Antibody Fv mutants against a bacterial DUF4926 domain-containing protein

Target, the DUF4926 domain-containing protein: MIAELDRVIITTDISEYGLEQGDIGTVVLVHQGGKGYEVEFLTLNGETVAIVSLLAAQVRSIGNREIAHARVIN

Starting Fv, with VH and VL each numbered sequentially: VH: EVQLVQSGAEVKKPGESLKISCKGSGYTFTKHYIGWVRQMPGKGLEWMGIINPGLGSTRYSPSFQGQVTISADKSITTAYLQWSSLKASDTAMYYCARFDFIRSYDYWGQGTLVTVSS VL: DIVMTQTPLSSPVTLGQPASISCRSSQSLENVFGYIGLSWLQQRPGQPPRLLIYDASTRFSGVPDRFSGSGAGTDFTLKISRVEAEDVGVYYCMQSFMFPITFGGGTKVEIK

Predicted complex (target, then binder):
């Protein structure tokens, strides 16, 4: 169960925000018992890129063997 | 209940630094963002930026990027807006407001008037 | 950036008569849950802004029912059914759908 402050990964591009599949965010609010989330995406130096309302299908939990990868945003 | 109380009016000279404050009470400080809004005399509202006190993350309006610093101290439930070197054009009223994901800016501080003149 | 275009700039009204304020966004403000990131703020003379309407049409707590919001897509309206003296001030629409948060230019409501 995904909860507030959990790290999540988007499973699709969110083009209006400049976000791509695989980008990592932090859950800041759980909507409707887990039907969706508010997710904050930030740069590695702490700048907020976006706070996005996402359906549960648009995110997944981080995997046991996943390592962080840096992507430059536009 | 929910209150945002800002520091008092400031009269400054160009080149001086300034840090104004916004103290939140009546809610869990780290569960809501704090935004800063400028209103120049006789003008409309301008969004300056926002801070998430829980994560420490900030976002600035492009117009204010590099011009001000937004920060928060969650131990005293206070957000700050800071200039390293004030200009006469910084003369304005500055509001803080609490951001809610559904209600947007639902509670506003009383404002801090900053006057910068030689 | 989402541009918010607000009309009219000034709305002088006779006491007890309706007022209507329009706001247009440069793109849709609706999120995946159907919430609309459009709010209306009131700023009385000498006072900070206060929230009137959020989600395009939902009145905030303590706001009289003479204030109503409507609209979808990119066109939004604030209506005051019977303007009272305390309603004098400047009204702003605001979008919170994406950063930077942006405001309309304001509409001054005054009694003529």
């Amino acid at each position: 169960m995904i909860a507030e402050l959990d790290r999540v990964i988007i499973t699709t591009d969110i083009s209006e925000y400049g976000l791509e599949q695989g980008d990592i965010g932090t859950v800041v609010l759980v909507h409707q018992g887990g039907k969706g989330y508010e997710v904050e995406f930030l740069t590695l130096n702490g700048e907020t890129v976006a706070i996005v309302s996402l359906l549960a299908a648009q995110v997944r939990s981080i995997g046991n063997r996943e390592i962080a990868h840096a992507r430059v945003i536009n | 209940e929910v209150q945002l109380v800002q520091s008092g009016a400031e009269v400054k000279k160009p080149g001086e630094s300034l840090k104004i404050s916004c103290k939140g009470s009546g809610y869990t400080f780290t569960k809501h963002y704090i935004g800063w809004v400028r209103q120049m005399p006789g003008k409309g509202l301008e969004w300056m930026g926002i801070i998430n006190p829980g994560l420490g993350s900030t976002r600035y309006s492009p117009s204010f990027q590099g011009q001000v610093t937004i920060s928060a101290d969650k131990s005293i439930t206070t957000a700050y807006l800071q200039w390293s070197s004030l200009k006469a054009s910084d003369t304005a009223m500055y509001y803080c407001a609490r951001f809610d994901f559904i209600r947007s800016y639902d509670y506003w501080g009383q404002g801090t008037l900053v006057t910068v003149s030689s | 950036d989402i541009v918010m275009t607000q009309t009219p700039l000034s709305s002088p009204v006779t006491l007890g008569q309706p007022a209507s304020i329009s706001c247009r966004s440069s793109q849709s403000l609706e999120n995946v849950f159907g919430y609309i990131g459009l709010s209306w703020l009131q700023q009385r003379p000498g006072q900070p802004p206060r929230l009137l309407i959020y989600d395009a049409s939902t009145r905030f707590s303590g706001v009289p029912d003479r204030f109503s919001g409507s609209g979808a897509g990119t066109d939004f309206t604030l209506k005051i059914s019977r303007v009272e003296a305390e309603d004098v001030g400047v009204y702003y629409c605001m979008q919170s759908f994406m950063f930077p948060i942006t405001f309309g230019g304001g509409t001054k409501v005054e009694i003529k």

Every structure and every effect on binding described here was predicted by computation, not measured.

The first mutant combined S to E at VH position 57 with F to I at VL position 33, and it ranked far below the starting baseline. VH S57, in CDR-H2, had hydrogen-bonded to target E40 and T48 and rested against L42. VL F33, in CDR-L1, had covered target H31, G36, S53, L54 and L55. The mutant could not be placed reliably on the target. A glutamate beside target E40 may have been repelled, but neither mutation was tested alone, and both were dropped.

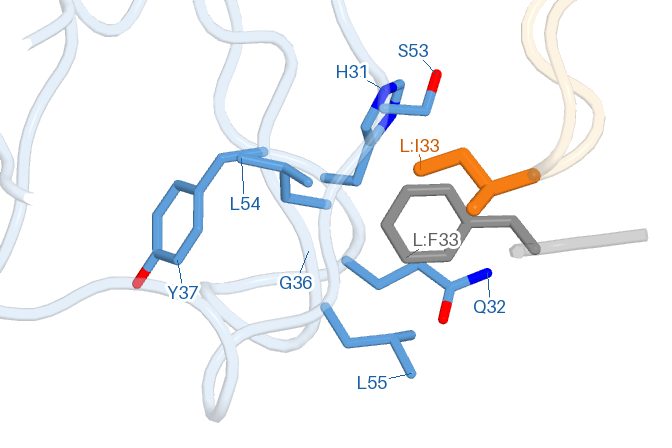
F to I at VL position 33 near target H31, G36 and S53, with the old side chain gray, the new one orange and target residues blue. Dashes in these pictures mark polar contacts in a single prediction; the discussion ignores those that don't recur across predictions.

Pairing S to M at VH position 57 with F to P at VL position 97 was predicted to impair binding severely. Again no dependable complex emerged. Methionine may have crowded the serine's site, while proline, which lacks an amide hydrogen, may have disturbed the backbone hydrogen bond from CDR-L3 to target Y17. The baseline was unchanged.

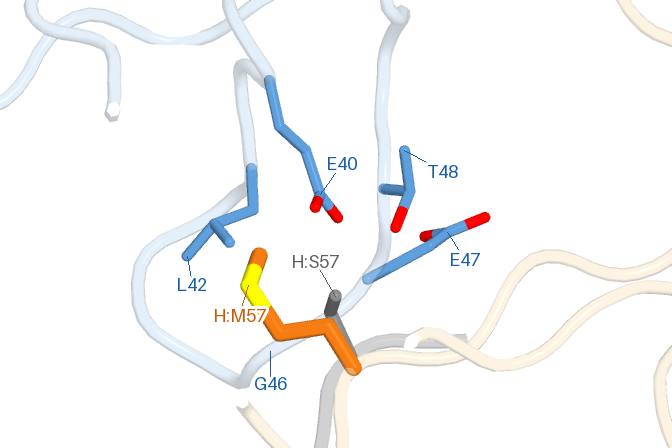
S to M at VH position 57, laid onto the earlier design's pose, near target E40, L42 and T48.

With F to L at VL position 33, predicted affinity rose. Leucine kept the contacts with target H31 and G36 but gave up S53, L54 and L55. VL Y35 gained a hydrogen bond to target Q32, while VL V32 lost target S53 and VL M98 lost target E16. The smaller side chain perhaps let CDR-L1 settle more comfortably despite covering less surface. This mutant became the baseline.

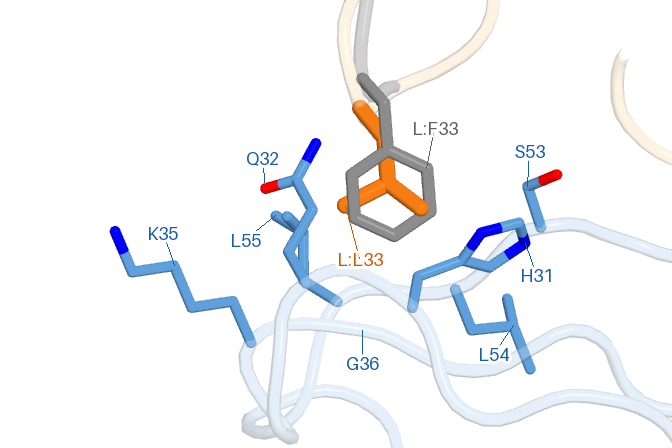
F to L at VL position 33, with target H31, Q32, G36 and S53 to L55.

L to F at VL position 33, together with M to Q at VL position 98, was disfavored by the calculation and not kept. The restored ring reached target S53 and L55 again, and the bond from VL Y35 to target Q32 disappeared. In CDR-L3, glutamine only grazed target Y17, where methionine had packed. Undoing the leucine could have explained the decline by itself, so the effect of glutamine remained uncertain.

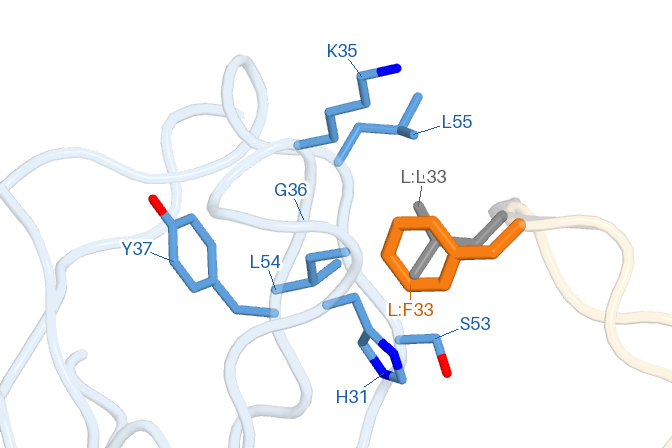
L to F at VL position 33, with target H31, G36, S53 and L55.

Computed binding went down with V to I at VL position 32 plus Y to R at VL position 35. Valine had touched target L54 and L55, whereas isoleucine held only L55. Tyrosine had lain against target H31 and bonded to Q32; arginine scarcely reached H31 and lost the bond. VL L33 also traded target G36 for S53 and L55. The cost could not be assigned to either mutation, and both were discarded.

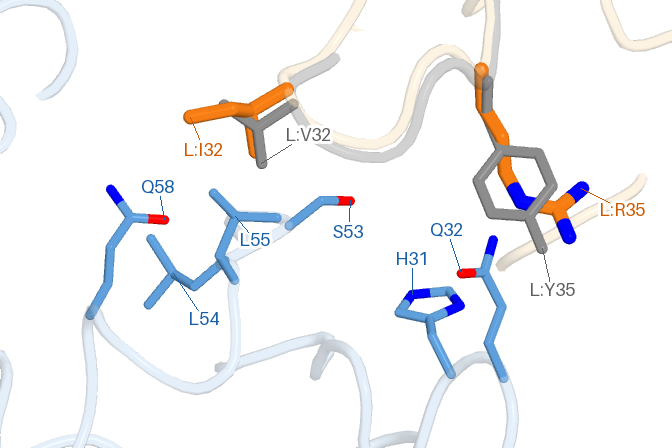
V to I at VL position 32 and Y to R at VL position 35, with target H31, Q32, L54 and L55.

Y to F at VH position 33 left predicted affinity about the same. This CDR-H1 ring still lay against target E40 and I51, although removing the hydroxyl removed its hydrogen bond to E40. The ring therefore seemed to matter more than that bond. The baseline kept tyrosine.

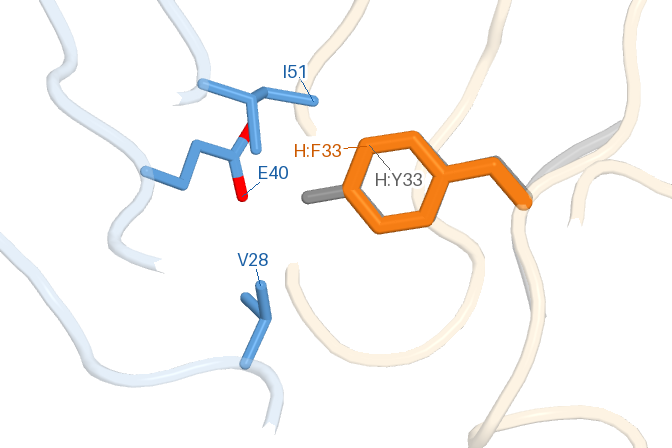
Y to F at VH position 33, with target V28, E40 and I51.

The next mutant carried G to E at VH position 54 and F to R at VL position 97, and it ranked higher. In CDR-H2, glutamate leaned on target L5, where glycine had made no lasting contact. Arginine preserved the backbone hydrogen bond to target Y17 and added further hydrogen bonding to it, along with a salt bridge to target E16. A positive charge plausibly suited this acidic spot on a helix, though the pair did not separate the contributions. Both mutations entered the baseline.

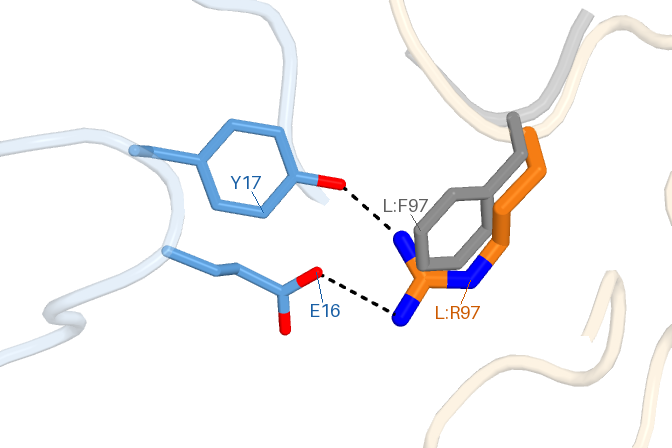
F to R at VL position 97, with target E16 and Y17.

E to R at VH position 54 made little difference to computed binding. Arginine maintained the contact with target L5 and formed a salt bridge with target E4. Since reversing the charge hardly mattered, the new ion pair may have only repaid the cost of shedding water and ordering a long side chain. Glutamate stayed.

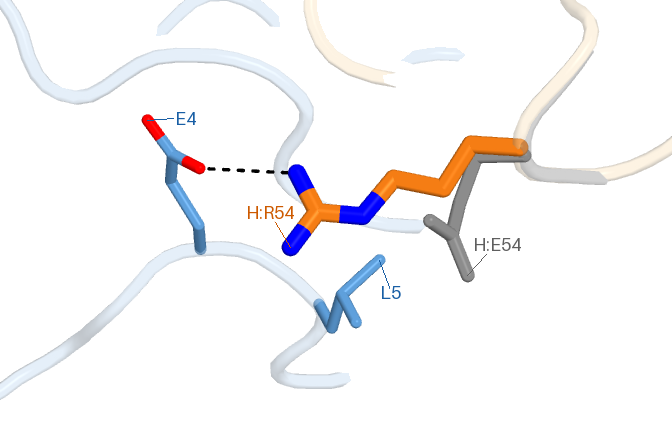
E to R at VH position 54, with target E4 and L5.

Predicted affinity fell with Y to R at VH position 33. Arginine made a salt bridge to target E40 and still touched I51, but the ring's packing against E40 was gone. Taken with the tolerated phenylalanine, this suggested that a flat aromatic surface served better here than a complementary charge. Tyrosine was retained.

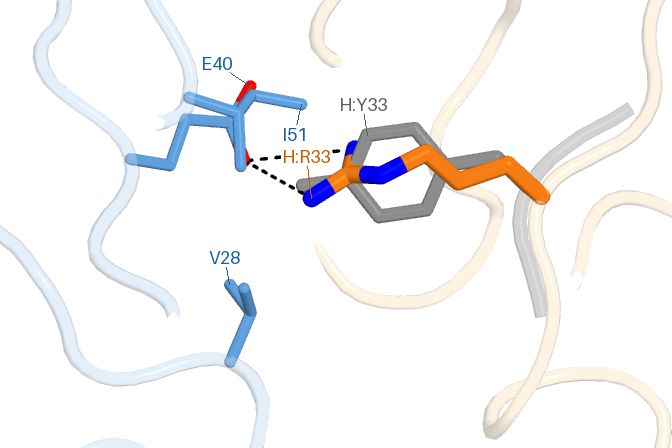
Y to R at VH position 33, with target V28, E40 and I51.

F to L at VL position 99 was predicted to improve binding. Both side chains sat against target I51 from CDR-L3, and the only other change was that VH S57 lost touch with target L42. The contacts did not explain the gain. Leucine was carried into the baseline.

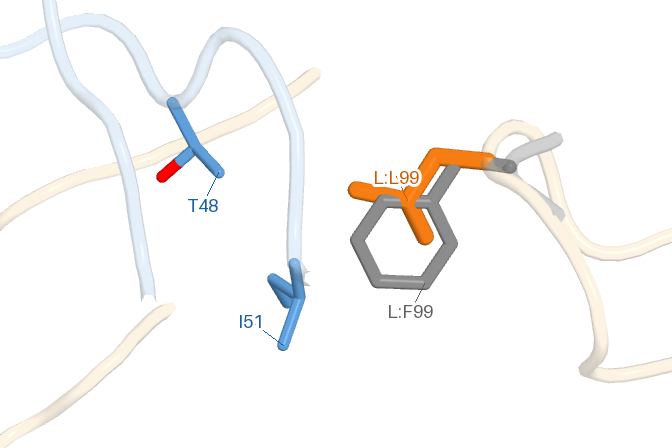
F to L at VL position 99, with target T48 and I51.

The mutant with Y to N at VL position 35 ranked about level with the baseline. Asparagine made no persistent contact, giving up target H31 and the hydrogen bond to Q32. Meanwhile VH I102 picked up target L29, and VL L33 reached target S53 and L55, which may have compensated. The bond to target Q32 thus appeared dispensable, but tyrosine remained in place.

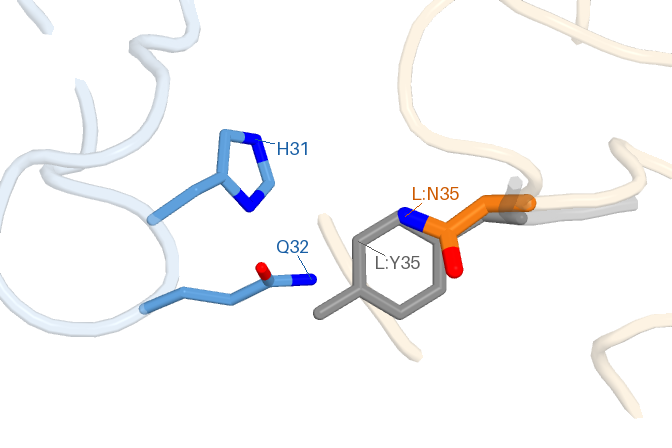
Y to N at VL position 35, with target H31 and Q32.

S to I at VH position 57 sent computed binding sharply down. Isoleucine pressed against target L42 and T48 but could not replace serine's hydrogen bonds to E40 and T48. VH L55 also lost target T26, and VH T58 lost its backbone bond to target G46. The branched side chain probably wedged CDR-H2 away from its close fit. It was not kept.

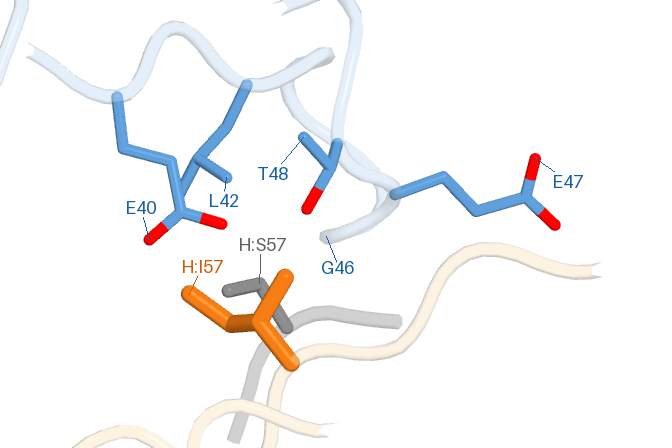
S to I at VH position 57, with target E40, L42, G46 and T48.

S to H at VH position 57 ranked lower than the baseline. Histidine still hydrogen-bonded to target E40 and lay against E40 and L42, but the bond to T48 was lost. VH L55 and T58 shed the same contacts as with isoleucine, and VH Y33 no longer packed against target E40. Polarity apparently could not make up for bulk, so serine stayed.

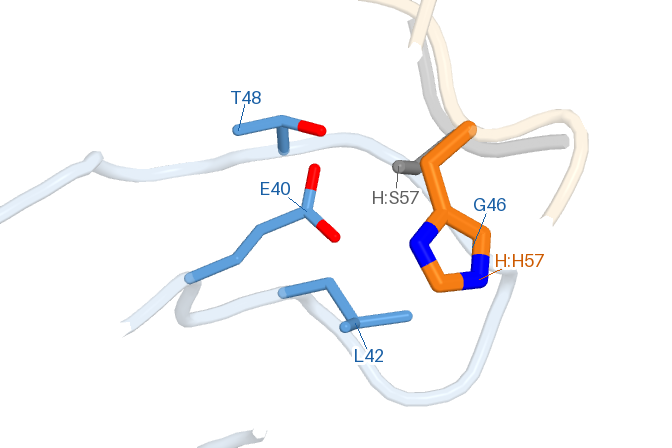
S to H at VH position 57, with target E40, L42, G46 and T48.

L to W at VH position 55 was neither favored nor disfavored by the calculation. Leucine had touched only target T26; tryptophan spread over L5, T26, V28 and E40 and hydrogen-bonded to E40. Around it, VH S57 regained target L42 but lost its bond to T48, VH E54 lost target L5, and VH T58 lost its backbone bond to target G46. The larger footprint seemed to be offset by disruption along the loop. The baseline kept leucine.

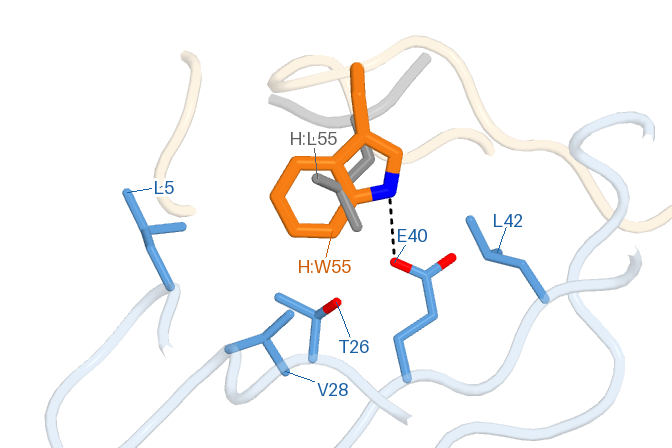
L to W at VH position 55, with target L5, T26, V28 and E40.

After S to G at VH position 57, predicted affinity was essentially unchanged. Glycine only brushed target E40, L42, G46 and T48, and serine's hydrogen bonds were gone. Set against isoleucine and histidine, this implied that the position needed small size more than it needed a hydroxyl. Serine was left in the baseline.

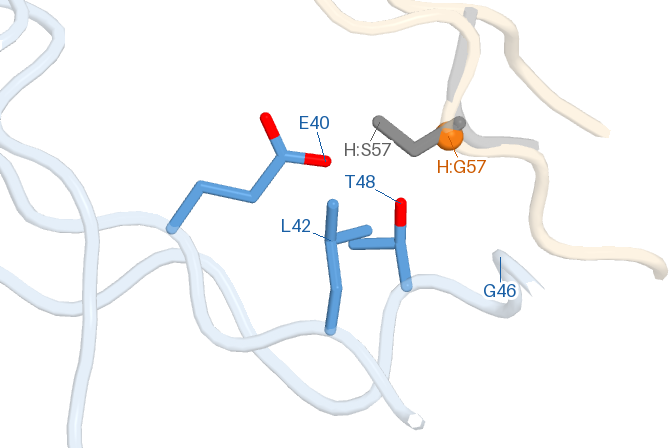
S to G at VH position 57, with target E40, L42, G46 and T48.

Combining N to V at VH position 52 with T to I at VH position 58 was predicted to impair binding greatly. Asparagine had hydrogen-bonded to target E40, which valine hardly reached. Isoleucine kept the backbone pairing with target T48 but not with G46, and VH Y33 lost both its bond to target E40 and its packing there. A poorer polar environment for that carboxylate, a distorted loop, or both may have been responsible. Neither mutation was isolated or retained.

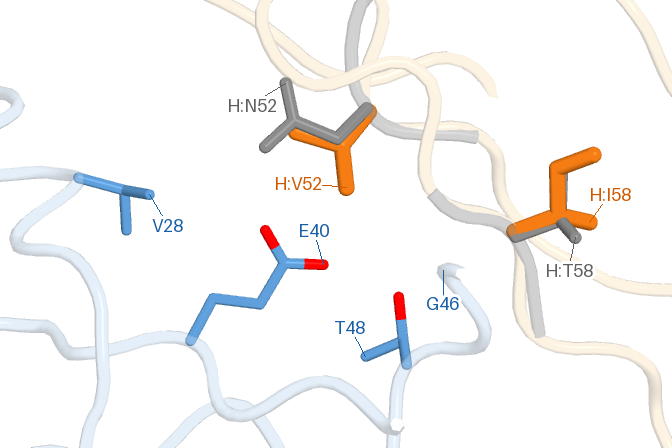
N to V at VH position 52 and T to I at VH position 58, with target E40, G46 and T48.

R to S at VL position 97 lowered computed binding. Serine preserved the backbone bond to target Y17 but lost arginine's side-chain bond to it and the salt bridge to target E16. This single mutation showed that arginine was preferred here, and suggested that it had contributed to the earlier paired gain. Arginine stayed.

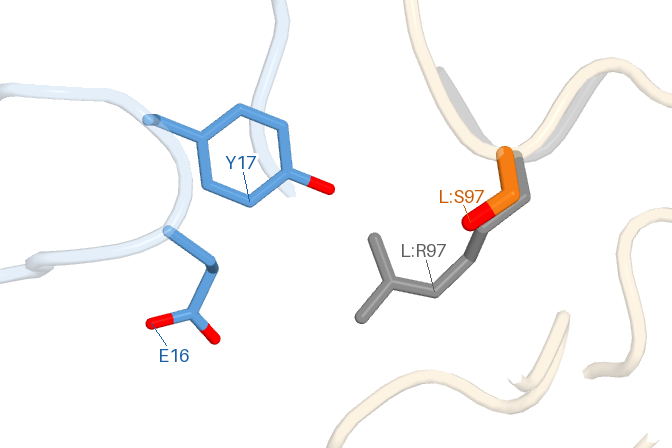
R to S at VL position 97, with target E16 and Y17.

F to L at VH position 101 was favored by the calculation. This CDR-H3 residue remained against target V28, L29 and E38 while letting go of I51. Elsewhere, VH I102 gained target L29, VH L55 gained target E40, and VH S57 regained target L42. A smaller hydrophobic side chain may have allowed the VH loops to sit closer to the target's strands. The mutation was kept.

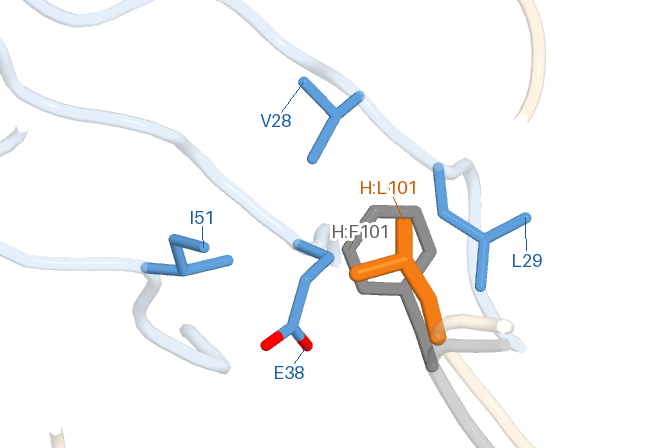
F to L at VH position 101, with target V28, L29, E38 and I51.

That mutant was the best of the series and ranked far above the start, with a confidently predicted interface. It carried G to E at position 54 and F to L at position 101 in VH, along with F to L at position 33, F to R at position 97 and F to L at position 99 in VL.

Final Fv: VH: EVQLVQSGAEVKKPGESLKISCKGSGYTFTKHYIGWVRQMPGKGLEWMGIINPELGSTRYSPSFQGQVTISADKSITTAYLQWSSLKASDTAMYYCARFDLIRSYDYWGQGTLVTVSS VL: DIVMTQTPLSSPVTLGQPASISCRSSQSLENVLGYIGLSWLQQRPGQPPRLLIYDASTRFSGVPDRFSGSGAGTDFTLKISRVEAEDVGVYYCMQSRMLPITFGGGTKVEIK

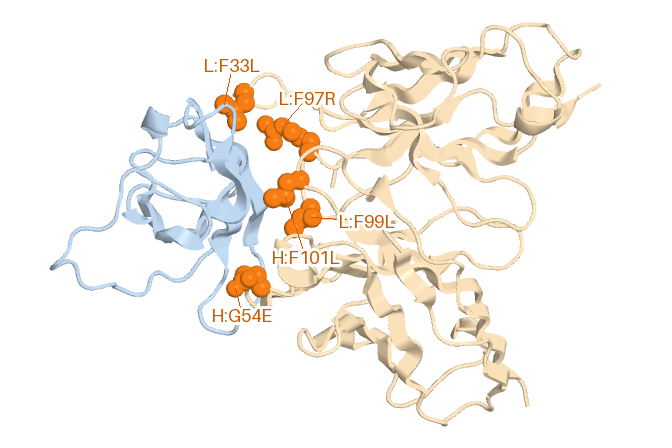
The whole final complex, with the target pale blue, the binder pale orange and side chains that differ from the start as orange spheres.

Overall, the predictions favored a binder that fitted CDR-H2 closely against target E40 and the loop from G46 to T48. That fit went with a small residue, serine or glycine, at VH position 57, and with VH N52 and T58, which were changed only as a pair. Beside them, VH position 33 did best with an aromatic ring, with or without a hydroxyl. VH K31 against target E4, VH R59 against target T48 and V49, and VL N31 against target S53 supplied further polar contacts but were never varied.

At the hydrophobic contacts, the calculation preferred leucine to phenylalanine at VH position 101 over target V28 and L29, at VL position 33 by target H31 and G36, and at VL position 99 on target I51. It favored arginine at VL position 97, facing target E16 and Y17. There was more latitude at VH positions 54 and 55 and VL position 35, which tolerated arginine, tryptophan and asparagine respectively.

The predictions argued against bulk at VH position 57, replacing VH N52 and T58 together with branched hydrophobic residues, trading the ring at VH position 33 for arginine, and shortening VL R97 to serine. An added salt bridge or a wider footprint was not enough by itself to raise predicted affinity; the favored side chains were those that fitted their own site while leaving the CDR-H2 backbone paired with the target.